# A nanobody against Arabidopsis glutathione S-transferase TCHQD

The starting design was a 123-residue nanobody that sat against a largely helical face of glutathione S-transferase TCHQD from Arabidopsis thaliana. All structures and outcomes described here were computed, and none was tested experimentally.

Target sequence: MQLYHHPYSIDSQRVRLALEEKGIDYTSYHVNPITGKHMDPSFFRMNPNAKLPVFRNGSHIILDTIEIIEYLERIAEVSSGIEDATFNREVVEWMRKIREWESKLFTLAHIPDNRRLYVSKFLRMVVIARMAESPDLASAYHRKLREAYDTEDKLKDPGALRRSKDHLLRLLDEVETKLEGTTYLAGNEFSMADVMLIPVLARLSLLDLEEEYISSRKNLAEYWALVRRRPSYKKVIGRYFNGWRKYATLVKTWMFVRVRSLLRKY

Starting nanobody: QVQLQESGGGLVQPGGSLRLSCAASGFTFSSYAMSWVRQAPGEGREWVSSISGSGGSTYYADSVKGRFTIARDNVKNTLYLLMDSLKSDDTAVYYCARDWRYSGSYDEYFDYWGQGTQVTVSS

Predicted complex (target, then binder):
Amino acid sequence: MQLYHHPYSIDSQRVRLALEEKGIDYTSYHVNPITGKHMDPSFFRMNPNAKLPVFRNGSHIILDTIEIIEYLERIAEVSSGIEDATFNREVVEWMRKIREWESKLFTLAHIPDNRRLYVSKFLRMVVIARMAESPDLASAYHRKLREAYDTEDKLKDPGALRRSKDHLLRLLDEVETKLEGTTYLAGNEFSMADVMLIPVLARLSLLDLEEEYISSRKNLAEYWALVRRRPSYKKVIGRYFNGWRKYATLVKTWMFVRVRSLLRKY
Amino acid sequence: QVQLQESGGGLVQPGGSLRLSCAASGFTFSSYAMSWVRQAPGEGREWVSSISGSGGSTYYADSVKGRFTIARDNVKNTLYLLMDSLKSDDTAVYYCARDWRYSGSYDEYFDYWGQGTQVTVSS
């Protein structure tokens, strides 16, 4: 089993948490989307949406996070011979609900404009170069270029940003209410609903937003402290959020982008 | 107020083709697996085919493999069943159903059903 992912991608973290909680071995391939490597033609042919993660088991390629998690549930059931009773309708409904919140727009709104625009320009130049190199993929690359411009337009729209924040607030309020009666999101046992939620909370922590969104909610704050003690969290997220790895990743990424931009080699 | 409305049924000769459609509303269509189920006169319901929310995974009953193709358009919120090489045994009322699972499967986890569309295969 192979996973193409990045340690700071929310959906990558979701799939990796699922793999770790189920004790499933996999081969990890890091793909940094800020460097444009997810746009390389060989990767793009496998994944024309250029999104992470990409899961592969033999000839099976699964691109959707929830489909990957449901596939992992079936594999775990087959190997153990026991159906996982914690993977039920409530869990799937929570996974679906948590997925609906758009994290990309929210994240980009909390990055300084000069850095965001510099990276956006770099990635557009990478896409243009790939269109020239691979004419058979030009239509799909052009679609990605349009998506980049659409995202930039949404970041100029205060209404779109407000709706993203309001959506997150409503989601966290529903979670707060649910955690009044249960230890974990879908009951008193850890489930794939928690796997979907934890990376959202980790993103808020990464953006220095814990006090506003998490600490203000008593049950959510207790939950956040609880789930960070899990071995899966420490391996998948906690390890990459310490200062040395976070700093090293930032330096390597900016050096790559800056050198490639100066050399005009995309 | 989940609504599913099938269309495209009719009378066709053996070996013919037909395309069924199911218009969906009242929910986020792309977030749900969808299925086709059929019921012949005097028979129980028989699962035909399923498709995941993204459309990336498809499943077929052995009786229809190679002849039927399930598809979805998540922009138009429409589910399709393309039926080729039709046989008299394919005569049934065809229902579209929403699965509460995301990935879809041959499991019977259907929570909402359409009214059905009649397919009749006769010479």
């Amino acid at each position: 089993m192979q996973l193409y992912h990045h340690p700071y991608s929310i959906d990558s973290q979701r799939v990796r948490l699922a793999l770790e909680e189920k004790g499933i071995d996999y081969t990890s391939y890091h793909v940094n989307p800020i460097t444009g490597k997810h746009m390389d033609p060989s990767f793009f042919r496998m994944n024309p949406n250029a999104k992470l993660p990409v899961f592969r088991n033999g000839s099976h390629i699964i691109l959707d996070t929830i489909e990957i998690i449901e596939y992992l549930e079936r594999i775990a059931e087959v190997s153990s011979g026991i159906e996982d009773a914690t993977f039920n309708r409530e869990v799937v409904e929570w996974m679906r609900k948590i997925r609906e919140w758009e994290s990309k727009l929210f994240t980009l709104a909390h990055i300084p404009d000069n850095r965001r625009l510099y990276v956006s320009k770099f990635l557009r130049m990478v896409v243009i170069a790939r269109m020239a190199e691979s004419p058979d993929l030009a239509s799909a690359y052009h679609r990605k270029l349009r998506e980049a411009y659409d995202t930039e337009d949404k970041l100029k729209d205060p209404g779109a940003l407000r709706r993203s924040k309001d959506h997150l607030l409503r989601l966290l309020d529903e979670v707060e209410t649910k955690l009044e009666g249960t230890t974990y999101l879908a009951g008193n046992e850890f489930s794939m609903a928690d796997v979907m939620l934890i990376p959202v909370l980790a993103r808020l922590s990464l953006l220095d937003l814990e006090e506003e969104y998490i600490s203000s909610r008593k049950n959510l704050a207790e939950y956040w402290a609880l789930v960070r003690r899990r071995p899966s969290y420490k391996k998948v997220i906690g390890r990459y959020f310490n200062g040395w790895r976070k700093y090293a990743t930032l330096v390597k990424t900016w050096m790559f982008v800056r050198v490639r931009s100066l050399l005009r080699k995309y | 107020q989940v609504q599913l409305q099938e269309s495209g049924g009719g009378l066709v000769q053996p070996g013919g083709s037909l395309r069924l459609s199911c218009a969906a509303s009242g929910f986020t269509f792309s977030s749900y697996a969808m299925s086709w189920v059929r019921q012949a006169p005097g028979e129980g319901r028989e699962w035909v085919s399923s498709i995941s929310g993204s459309g990336g995974s498809t499943y077929y009953a052995d009786s229809v493999k190679g002849r039927f193709t399930i598809a979805r358009d998540n922009v138009k919120n429409t589910l399709y069943l393309l039926m080729d090489s039709l046989k008299s045994d394919d005569t049934a009322v065809y229902y579209c159903a929403r699965d509460w699972r995301y990935s879809g499967s041959y499991d019977e986890y259907f929570d909402y059903w359409g009214q059905g569309t009649q397919v009749t295969v006769s010479s």

Residues are numbered sequentially along each chain, not by an antibody scheme. In the binder's CDR1 loop, S31 and Y32 lay against target R96, while CDR2 residues S52 and S54 hydrogen-bonded to target E67. CDR3 spread across target D64, I66, E67, E70, R74, F87 to R89, V92 and R96, with salt bridges from binder R101 to target E70 and binder D111 to target R89. Each candidate carried binder changes made to the best design so far, called the reference, and was compared with it.

## CDR3 and the target helices

Candidate 1 carried W100->Y/S105->Y/E108->S. W100 had rested against target N88, R89 and V92, S105 had grazed target R74, and E108 had no lasting contact. The result was a predicted loss. Y105 lay against R74, but Y100 no longer reached N88, suggesting that the smaller ring covered this patch less well.

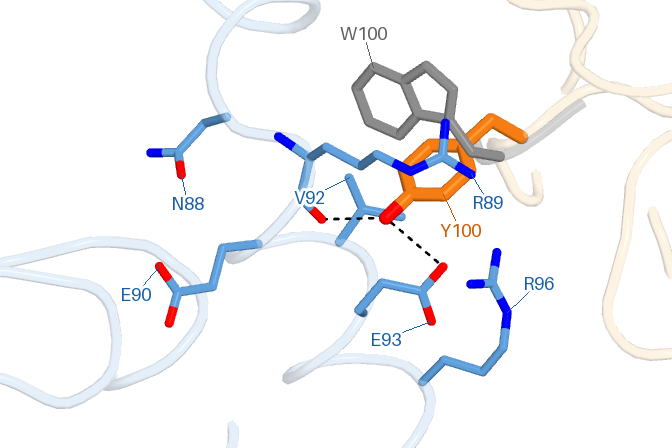
W100->Y beside target N88, R89, V92 and R96, with the old side chain gray, the new one orange and target residues blue. In every panel, a dashed line is a polar contact in that particular model; the discussion ignores those that don't recur across predictions.

Candidate 2 combined G104->N/S105->Y/Y109->E. The G104 backbone had hydrogen-bonded to target R74, while S105 and Y109 had brushed target R74 and E83, respectively. The modelled interaction was essentially unchanged, and the reference stayed. Y105 met target E70, Y71 and R74, and E109 formed a salt bridge with target R89. These additions may have been offset by losing the bond at position 104 and the bridge from binder R101 to E70.

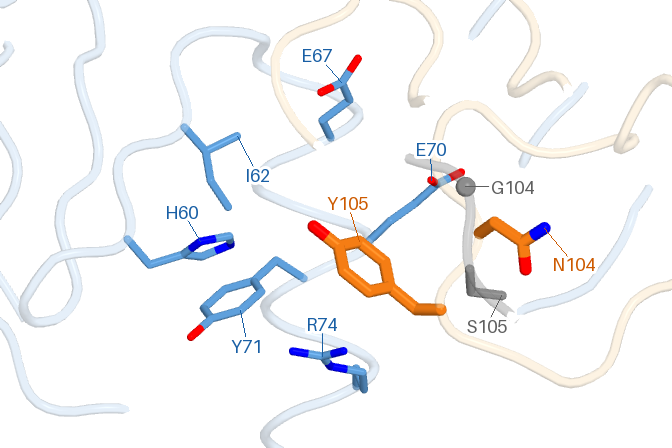
S105->Y and G104->N near target E70, Y71 and R74, with the old binder overlaid on the new pose.

In candidate 3, W100->Y/D107->R replaced the tryptophan at target N88, R89 and V92 and an aspartate with no steady partner. The pair was computed to be strongly unfavorable. No reliable binding pose emerged, so contacts could not explain the loss.

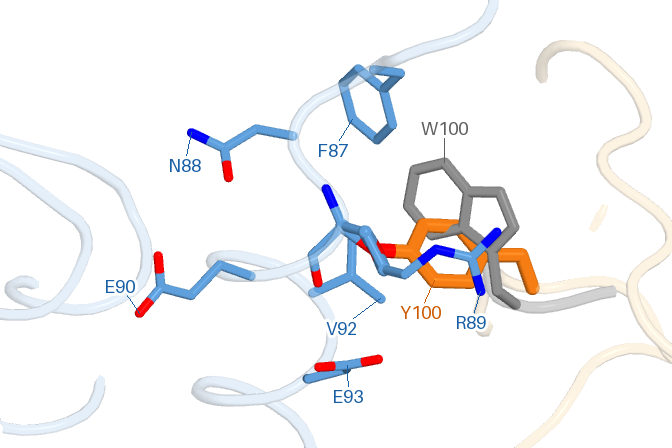
W100->Y with target F87, N88, R89 and V92.

Candidate 4, D99->E/W100->Y, altered the same tryptophan and lengthened its neighbor, which had made no stable target contact. It was expected to be a much weaker binder. Its placement was uncertain, although the recurring removal of W100 suggested a common cause.

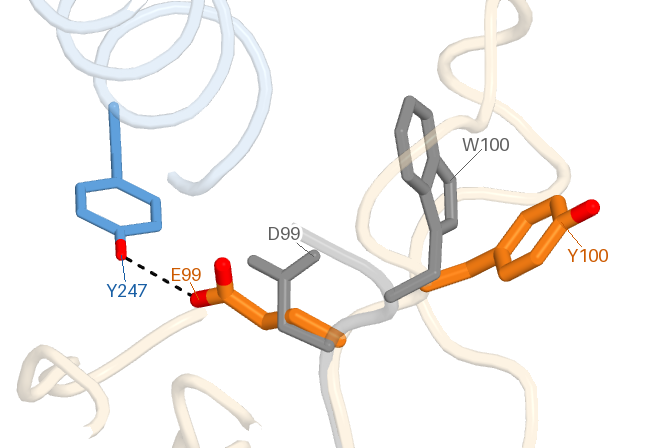
D99->E and W100->Y with target Y247, the old binder overlaid on the new pose.

## CDR2 and the charged surface

Candidate 5 introduced G53->S/Y109->E. G53 had lacked a steady partner, and Y109 had only skimmed target E83. A large predicted gain made this the new reference. S53 hydrogen-bonded to target E67 through both backbone and side chain, as suits a small hydroxyl residue beside a carboxylate. E109 made slight contact with target R89, and binder R98 no longer crowded that like charge. Binder Y102 gained contact with target V92 and R96, while binder R101 lost its salt bridge. Both changes plausibly helped, but neither was tested alone.

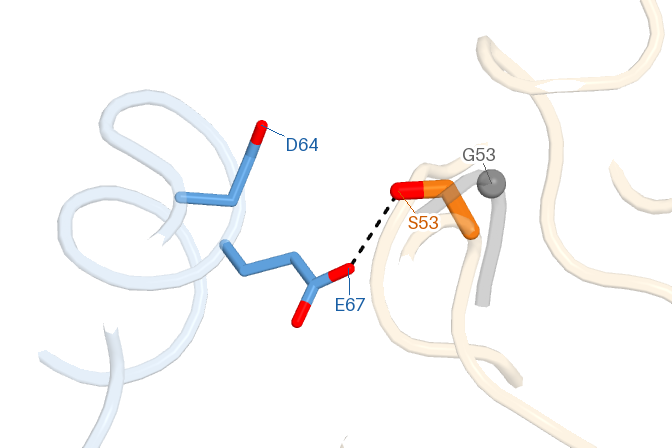
G53->S beside target D64 and E67.

## Aromatic and neighboring loop positions

Candidate 6 carried Y32->W/R101->Y/S103->E. Y32 had contacted target R96, and the other two had touched target E70, S103 through hydrogen bonds. The changes were predicted to destabilize the complex severely, and no dependable pose was found. A glutamate facing E70 could have been repelled, though the new rings may also have fitted poorly.

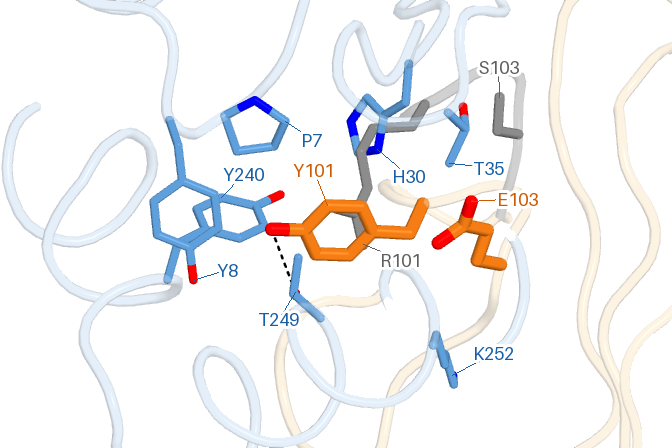
R101->Y and S103->E with target Y8, H30, Y240 and K252, the old binder overlaid on the new pose.

Candidate 7, S53->G/W100->Y/E109->W, changed the serine bonded to target E67, the tryptophan against target N88, R89 and V92, and the glutamate near R89. The modelled interaction became far weaker. The binder could not be placed reliably, perhaps because hydrogen bonding, packing and charge complementarity were disturbed together.

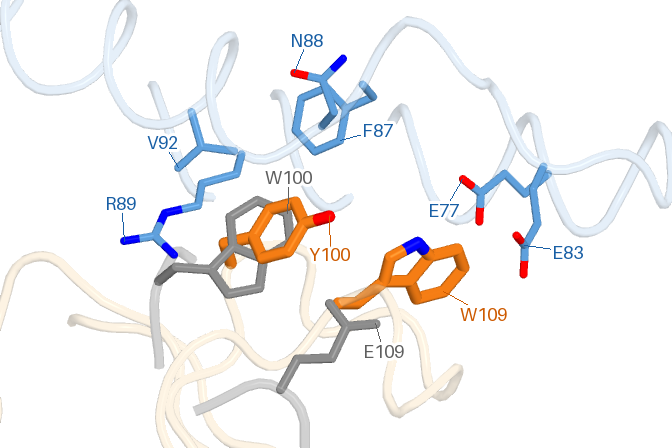
W100->Y and E109->W near target E83, N88, R89 and V92.

Candidate 8 kept S53 and applied W100->Y/E109->Y to the same two residues beside target R89. It showed a large predicted loss, with no well-defined pose. Keeping S53 was evidently insufficient to compensate for this pair.

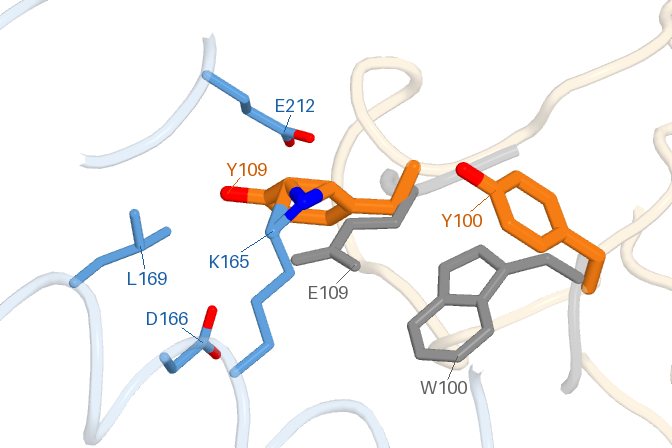
W100->Y and E109->Y with target K165, D166, L169 and E212, the old binder overlaid on the new pose.

Candidate 9 used S53->G/W100->F/E109->Y, again at the positions facing target E67 and the patch around R89. This was computed to be highly unfavorable, and its contacts could not be assigned with confidence. Since the other two changes restored starting residues, the loss may partly have reflected undoing candidate 5.

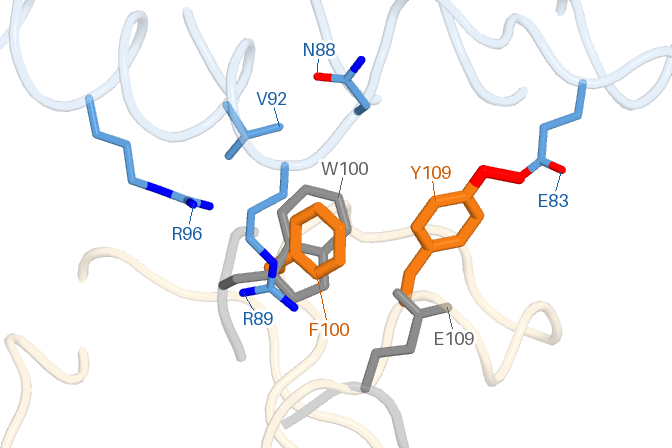
W100->F and E109->Y near target E83, N88, R89 and V92.

Candidate 10 made S105->Y/Y106->W/Y112->S at positions without persistent target contacts in the reference. The set was predicted to stabilize the complex and was carried forward. Y105 settled against target Y71 and R74, and W106 against target E70, while S112 remained unengaged. Aromatic rings can cover other rings and the aliphatic parts of charged side chains, so added packing was a likely explanation.

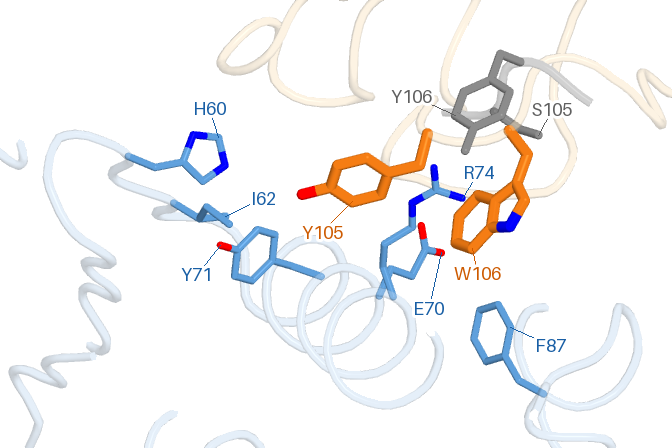
S105->Y and Y106->W near target E70, Y71 and R74, with the old binder overlaid on the new pose.

Candidate 11 combined S35->H/S57->T/G104->N/D107->K/E108->P. Of the old residues, only S57 had a contact, a glancing one with target H60. The modelled interaction grew stronger, and this became the reference. The changed residues gained no contacts, but binder Y105 added hydrogen bonds to target H60 and R74, and binder W106 reached target E73. Binder Y102 lost a hydrogen bond to target R96. An indirect effect on loop shape was plausible, though no single change could be credited.

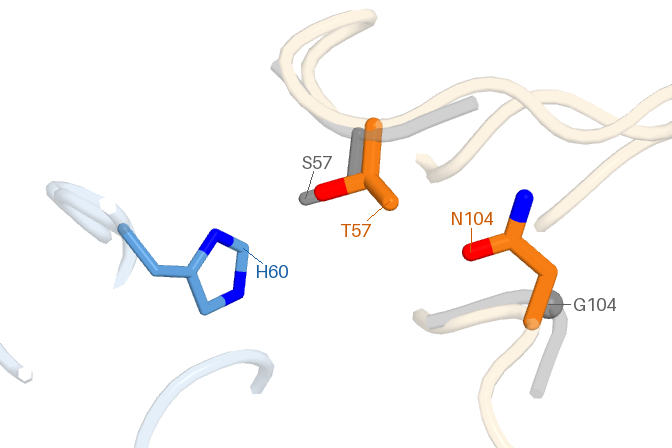
S57->T and G104->N with target H60.

## The serines around target E67

Candidate 12 carried H35->N/S53->T/N104->S. S53 had bonded to target E67, whereas the others had no regular partners. It was expected to be a weaker binder. T53 preserved the bonds, but binder E109 lost the salt bridge it had by then formed with target R89, and binder R98 approached that arginine. Poorer charge pairing may have outweighed new hydrogen bonds from CDR1.

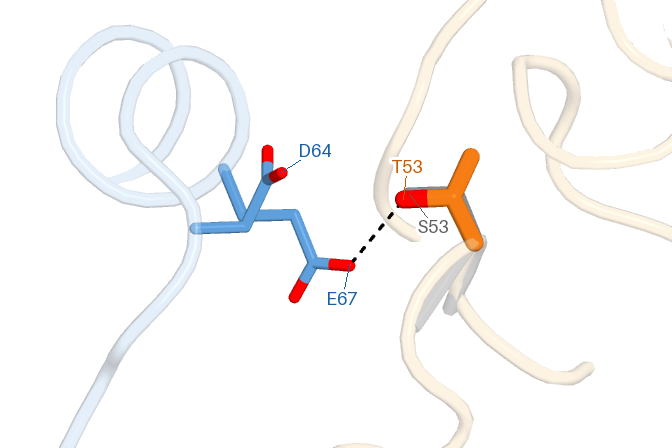
S53->T beside target D64 and E67.

In candidate 13, S52->K alone replaced a serine hydrogen-bonded to target E67. The predicted loss was large. K52 only grazed target H60 and E67, and binder S53 and S54 lost their backbone bonds to E67. Despite its complementary charge, lysine was probably too long for this close-fitting loop.

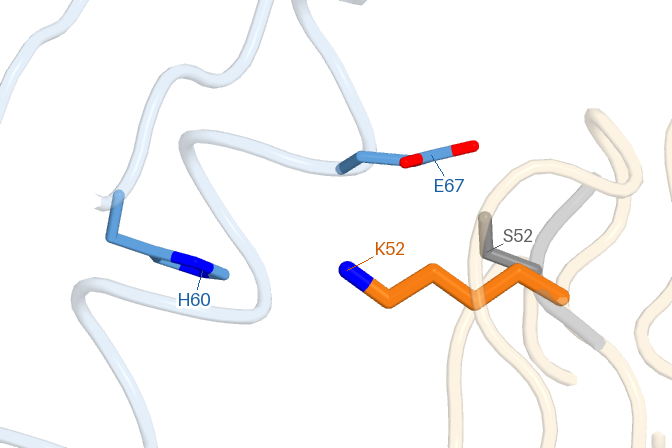
S52->K beside target H60 and E67.

Candidate 14, H35->N/S50->Y/N104->S, changed residues that had no sustained target contact. It was computed to be strongly unfavorable. S104 bonded to target E70 and binder T57 to target E67, but binder S53 lost its bonds to E67, as did the S54 backbone. Y50 made no steady contact, yet its bulk may have displaced CDR2.

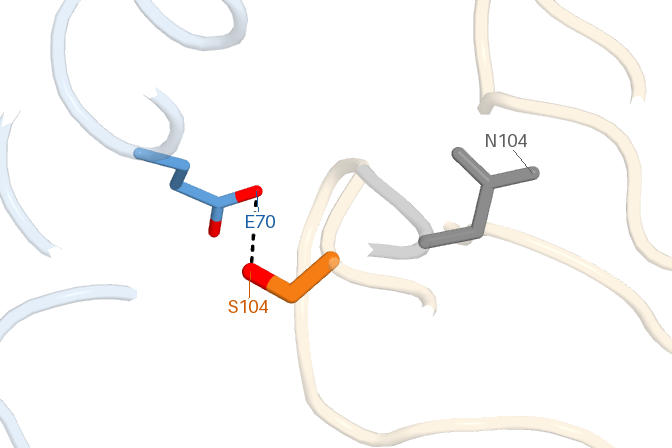
N104->S beside target E70.

Candidate 15 carried H35->N/S54->T/N104->S, where only S54 had engaged the target, through hydrogen bonds to E67. Predicted binding stayed about level, and the reference was retained. T54 kept those bonds and rested against target D64 and E67, suggesting room for a methyl group. Because candidates 12 and 14 shared the other two changes, their losses more likely arose from S53->T and S50->Y.

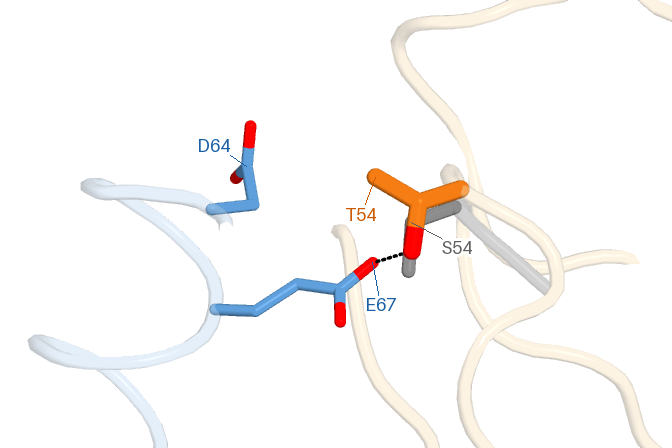
S54->T beside target D64 and E67.

## The whole interface

Candidate 11 was the best design overall, with a confidently modelled interface and a large predicted gain over the start. It accumulated the changes of candidates 5, 10 and 11.

Final nanobody: QVQLQESGGGLVQPGGSLRLSCAASGFTFSSYAMHWVRQAPGEGREWVSSISSSGGTTYYADSVKGRFTIARDNVKNTLYLLMDSLKSDDTAVYYCARDWRYSNYWKPEFDSWGQGTQVTVSS

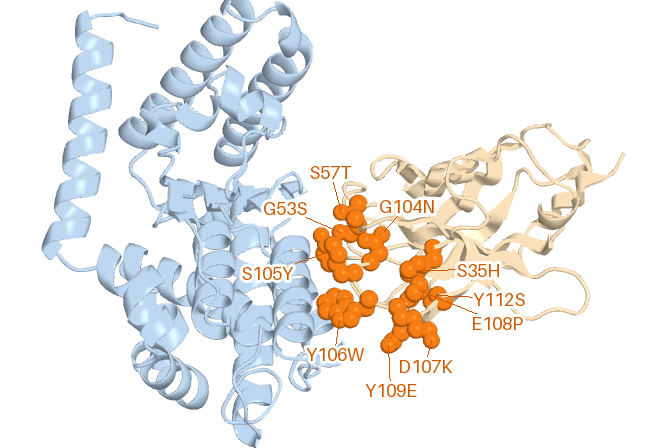
The final complex, with the target pale blue, the binder pale orange and side chains that differ from the start as orange spheres.

The predictions favored small hydroxyl residues around target E67: serine at binder positions 52 and 53, and serine or threonine at 54. They also favored retaining binder S103 at target E70, and binder S31 and Y32 at target R96. CDR3 aromatics supplied broad packing, with W100 against target N88, R89 and V92, Y102 against target I66, V92 and R96, and Y105 and W106 around target E70 and R74. An acidic residue at binder position 109 complemented target R89.

The predictions disfavored lysine at binder position 52 and, less certainly, a bulky residue at 50, threonine at 53 and an acid at 103. Every candidate that replaced W100 with a smaller ring showed a predicted loss, although other changes always accompanied that replacement.